Scientist: The target is the endoribonuclease YbeY from Aureimonas, possibly just one domain of it, and the binder is a 71-residue minibinder.

Target sequence: MESEEFSPPGFPHCHLVLTVEDVAWHEVLGGNGAQLVAEAVAAAARGAGLDASTETELGVTLSSDAAVRELNAEWRGKDKATNILSFPMVQLEPGDSPGPMLGDLILALETVKMEALMEQKAVKDHFRHLVVHGLLHLLGYDHEEAEAAEIMEALEISVLSTLAIANPYDDSDAVAGAEPAEKNV

Starting binder: MSRRKFSPAVLRLLKRIFKRMIRIALGIEDEAVLDELADELLEEGQKLDPEGMKEFIELLVEMVEEAKRRR

What is the site like?

Colleague: It spans a target helix bearing E70, L71, E74 and W75, strands bearing E57, T61, F87 and D104, and loops bearing E21, M89, P100 and M101. The binder faces it mainly with helices 1 and 3. All structures and outcomes here are computed rather than measured, with each mutation's effect inferred from the predicted interface.

Scientist: The starting binder is our working design. The first candidate changes L to F at position 14, I to R at 17, R to K at 20 and K to L at 68. Is it predicted to retain less affinity?

Colleague: Yes, far less. In the working design, helix 1 sets L14 against target W75 and I17 against M89, while R20 forms salt bridges with E57 and D104. K68, in helix 3, pairs with E55. The candidate has no reliable placement, and no single mutation can be blamed.

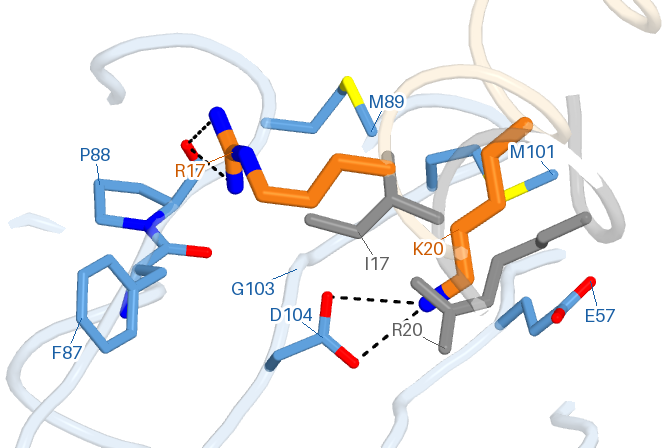
R20K and I17R near target E57, M89, M101 and D104, with old side chains gray, new ones orange and target residues blue. The close-ups each come from a single predicted structure, whose polar contacts are dashed; some don't hold up in repeat predictions, and the text doesn't count them.

Scientist: What consequence does L to K at position 13 have?

Colleague: Predicted binding becomes much weaker. L13, in helix 1, nestles against target L71, F87 and D104. Lysine might seem a partner for D104, but no dependable complex emerges, probably because burying a charge beside L71 and F87 is costly.

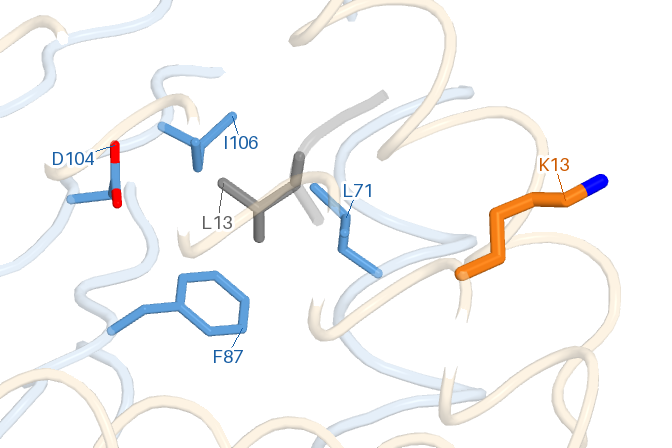
L13K laid onto the earlier design's pose, near target L71, F87, D104 and I106.

Scientist: With F to Y at position 6, is binding modelled as tighter or looser?

Colleague: Neither; it is about the same. F6, in the loop before helix 1, rests on target W75. Tyrosine only grazes E74 and W75, so its hydroxyl appears to add nothing. We keep phenylalanine.

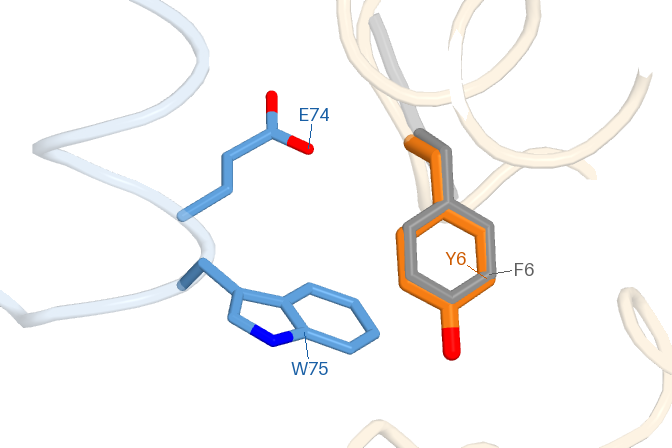
F6Y beside target E74 and W75.

Scientist: Take L to I at position 13, R to P at 20, K to R at 54 and E to I at 58. Does predicted affinity drop?

Colleague: Yes, sharply, and the placement becomes uncertain. In helix 3, K54 originally lies along target W75 and hydrogen-bonds to its backbone, while E58 has no consistent partner. Proline cannot make R20's salt bridges and tends to break helices, making it a suspect, though it is not isolated.

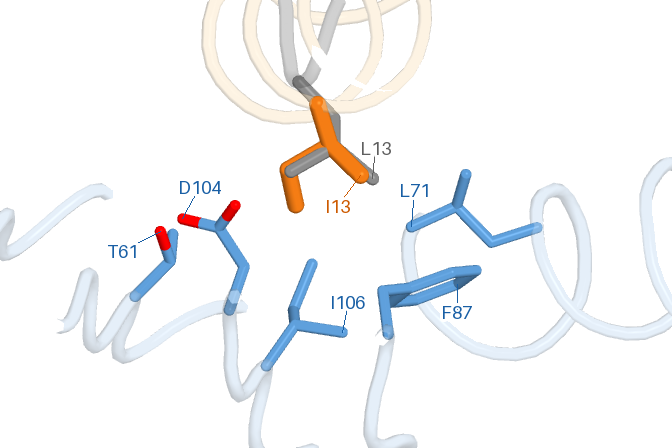
L13I among target T61, L71, F87, D104 and I106.

Scientist: What does I to L at position 17 do?

Colleague: Predicted binding weakens, so isoleucine stays. Both side chains touch target M89, and the contacts don't explain the difference.

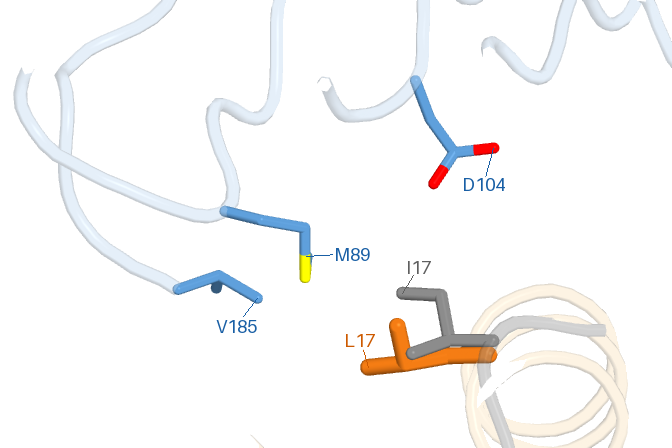
I17L near target M89 and D104.

Scientist: Now R to W at position 12, L to N at 13, L to M at 14 and K to W at 54. Tighter or looser?

Colleague: Much looser in the prediction, with no trustworthy arrangement. Helix 1 gives up R12's salt bridge to target E21 and puts a polar amide where leucine met L71 and F87. Two contacts with W75 also change residue, so the causes are entangled.

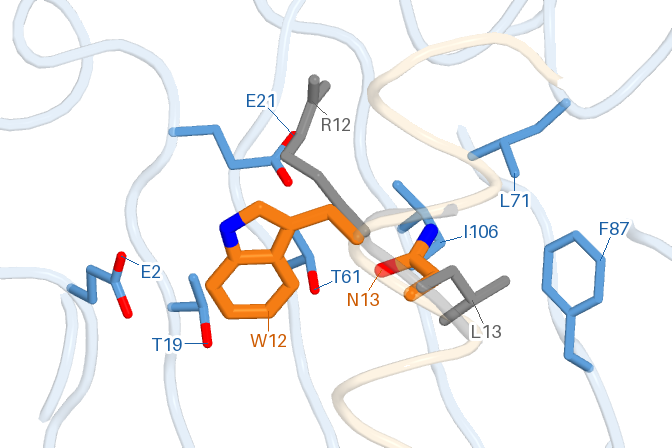
L13N and R12W laid onto the earlier design's pose, near target E21, L71 and F87.

Scientist: Does R to T at position 20 leave less predicted affinity?

Colleague: Yes, far less, and the binder finds no convincing position. Arginine lies along target M101 and reaches the acids E57 and D104. Threonine is short and neutral, so presumably can do neither.

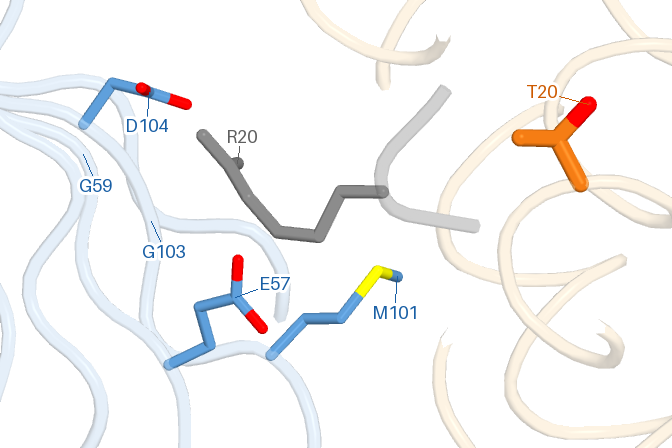
R20T laid onto the earlier design's pose, near target E57, M101 and D104.

Scientist: What follows from I to R at position 24?

Colleague: Weaker predicted binding. I24, in helix 1, touches target P100 and M101. Arginine keeps P100 and gains a salt bridge with E55, but both it and R20 lose M101. The new charge pair apparently fails to repay that nonpolar contact.

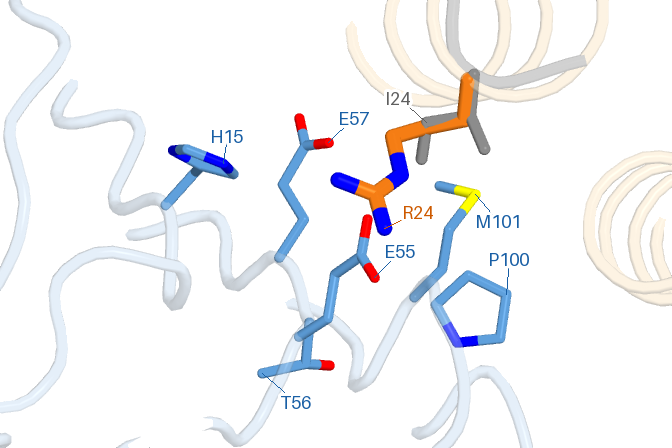
I24R near target E55, P100 and M101.

Scientist: Does R to E at position 20 tighten or loosen the modelled binding?

Colleague: It loosens it greatly, leaving no credible placement. Glutamate would face target E57 and D104, turning attraction into repulsion. Since neutral threonine also fares badly, losing arginine probably matters in itself.

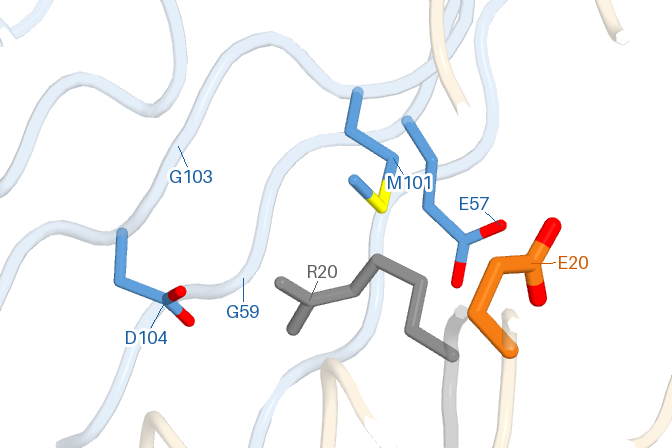
R20E laid onto the earlier design's pose, near target E57, M101 and D104.

Scientist: Is R to H at position 16 expected to cost affinity?

Colleague: Yes. From helix 1, R16 forms a salt bridge with target E21 and a hydrogen bond with T61. Histidine, shorter and mostly uncharged, merely brushes M1, T19 and E21, which likely accounts for the loss.

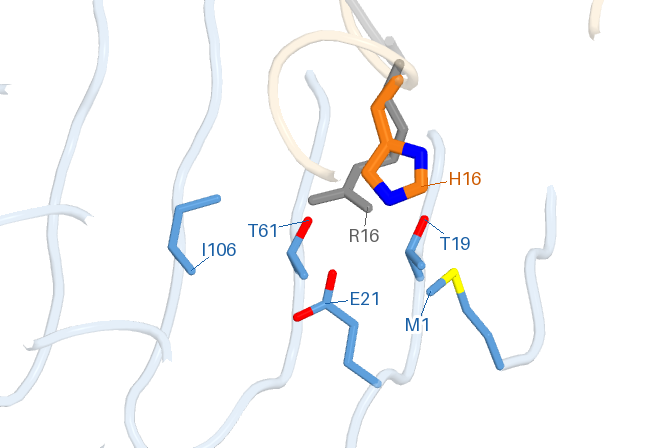
R16H near target M1, T19, E21 and T61.

Scientist: What is the effect of V to N at position 61?

Colleague: Predicted binding becomes stronger, and this is now the working design. In helix 3, valine touches target M101, whereas asparagine meets M89. Binder M21 and I57 also gain M89, and A9 gains a backbone hydrogen bond to E70, although I17 slips away from M89 and I24 from P100. Asparagine shows no hydrogen bond to the target, so the benefit may come from this resettling.

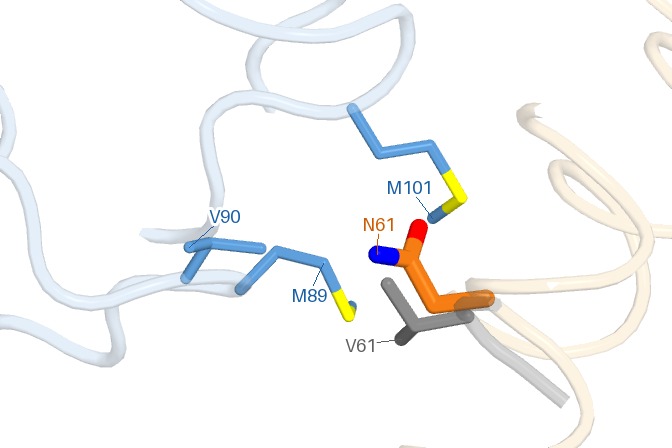
V61N beside target M89, V90 and M101.

Scientist: On that background, consider I to L at position 17, R to K at 23, N to Y at 61 and E to P at 65. Tighter or looser?

Colleague: Looser, as predicted, so none is kept. Tyrosine spreads across target M89, V90, P100 and M101, hydrogen-bonding to the M101 backbone, and L17 meets M89. But position 23, in helix 1, trades its E57 salt bridge for one with E5. In helix 3, positions 65 and 68 lose P100 and V64 loses M101, while M21 loses M89. Proline may disturb that helix, but the mutations cannot be separated.

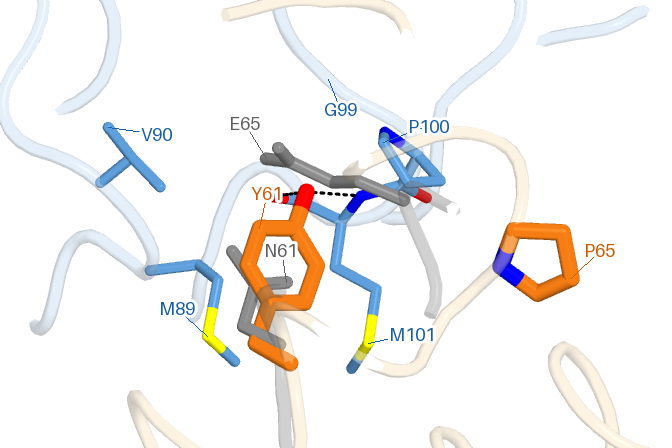
N61Y and E65P near target M89, V90, P100 and M101.

Scientist: With F to K at position 6, R to L at 16, M to L at 21 and R to D at 23, is less predicted affinity retained?

Colleague: Yes, far less, with no reliable complex. The salt bridges to target E21 from R16 and to E57 from R23 are no longer possible, and aspartate could repel E57. F6's contact with W75 and M21's with M89 and M101 are also at stake, so the blame is unassigned.

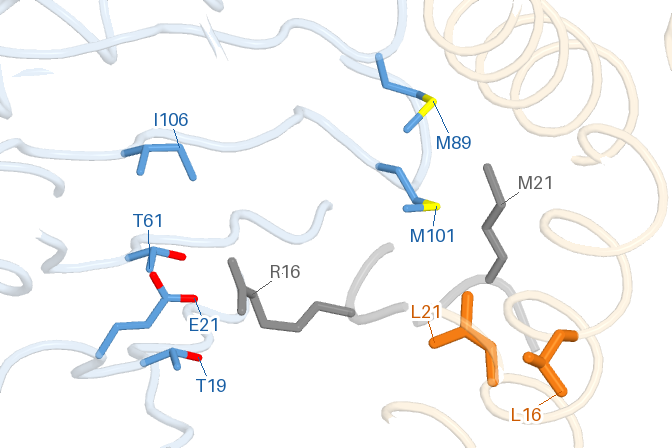
R16L and M21L laid onto the earlier design's pose, near target E21, T61, M89 and M101.

Scientist: What comes of R to K at position 4, S to P at 7, P to T at 50 and K to V at 68?

Colleague: Stronger predicted binding, and all four enter the working design. In helix 3, P50 has no lasting target contact, but threonine hydrogen-bonds to E74 and touches W75. Loop residue 7 exchanges its hydrogen bonds to E74 for a proline resting against E70 and E74. V68 keeps P100 without lysine's E55 salt bridge, V64 loses M101, and position 4 stays unengaged. T50 is a plausible contributor, though nothing isolates it.

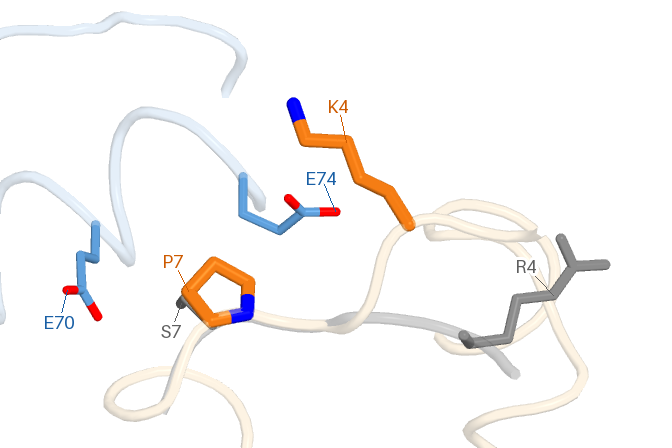
S7P and R4K, with target E70 and E74.

Scientist: Does K to I at position 54 make modelled binding tighter or looser?

Colleague: Neither; it is about equal, and lysine stays. Isoleucine still leans on target W75 but lacks the hydrogen bond to its backbone, suggesting that bond is dispensable when nonpolar contact remains.

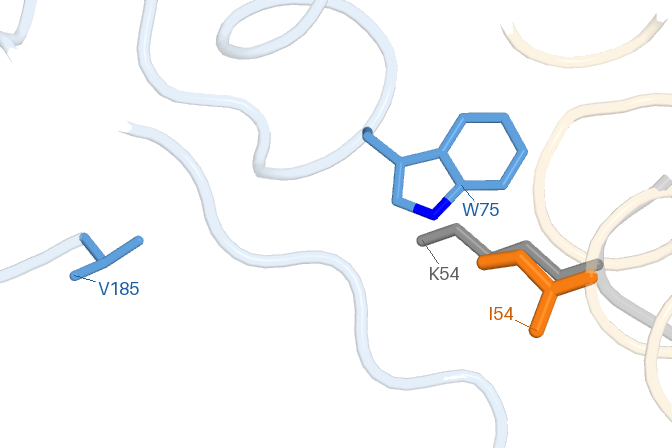
K54I beside target W75.

Scientist: Which design is best overall?

Colleague: The one with K4, P7, T50, N61 and V68. Its predicted binding is far better than the starting binder's, and its interface is modelled with confidence.

Final binder: MSRKKFPPAVLRLLKRIFKRMIRIALGIEDEAVLDELADELLEEGQKLDTEGMKEFIELLNEMVEEAVRRR

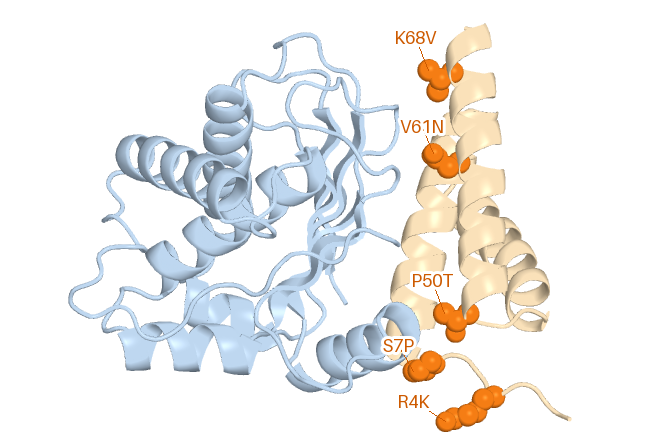
The final complex, with the target pale blue, the binder pale orange and side chains that differ from the start as orange spheres.

Scientist: So what does this target want from a binder?

Colleague: The predictions favor long, positive side chains facing its acids, especially binder R20 at D104 and R16 at E21. R12 and R23 add salt bridges but are never changed alone. They also favor nonpolar L13 against L71 and F87, isoleucine at 24 against M101, and isoleucine over leucine at 17, at least in the starting background.

Target W75 is surrounded by binder V10, L14, T50, M53, K54 and I57, with some latitude at 54, as there is at nearby position 6. Asparagine is preferred to valine at 61, beside M89, while P7, T50 and V68 are supported only as part of a group.

The predictions argue against lysine at 13, short or acidic residues at 20, histidine at 16, and trading the nonpolar contact at 24 for a salt bridge.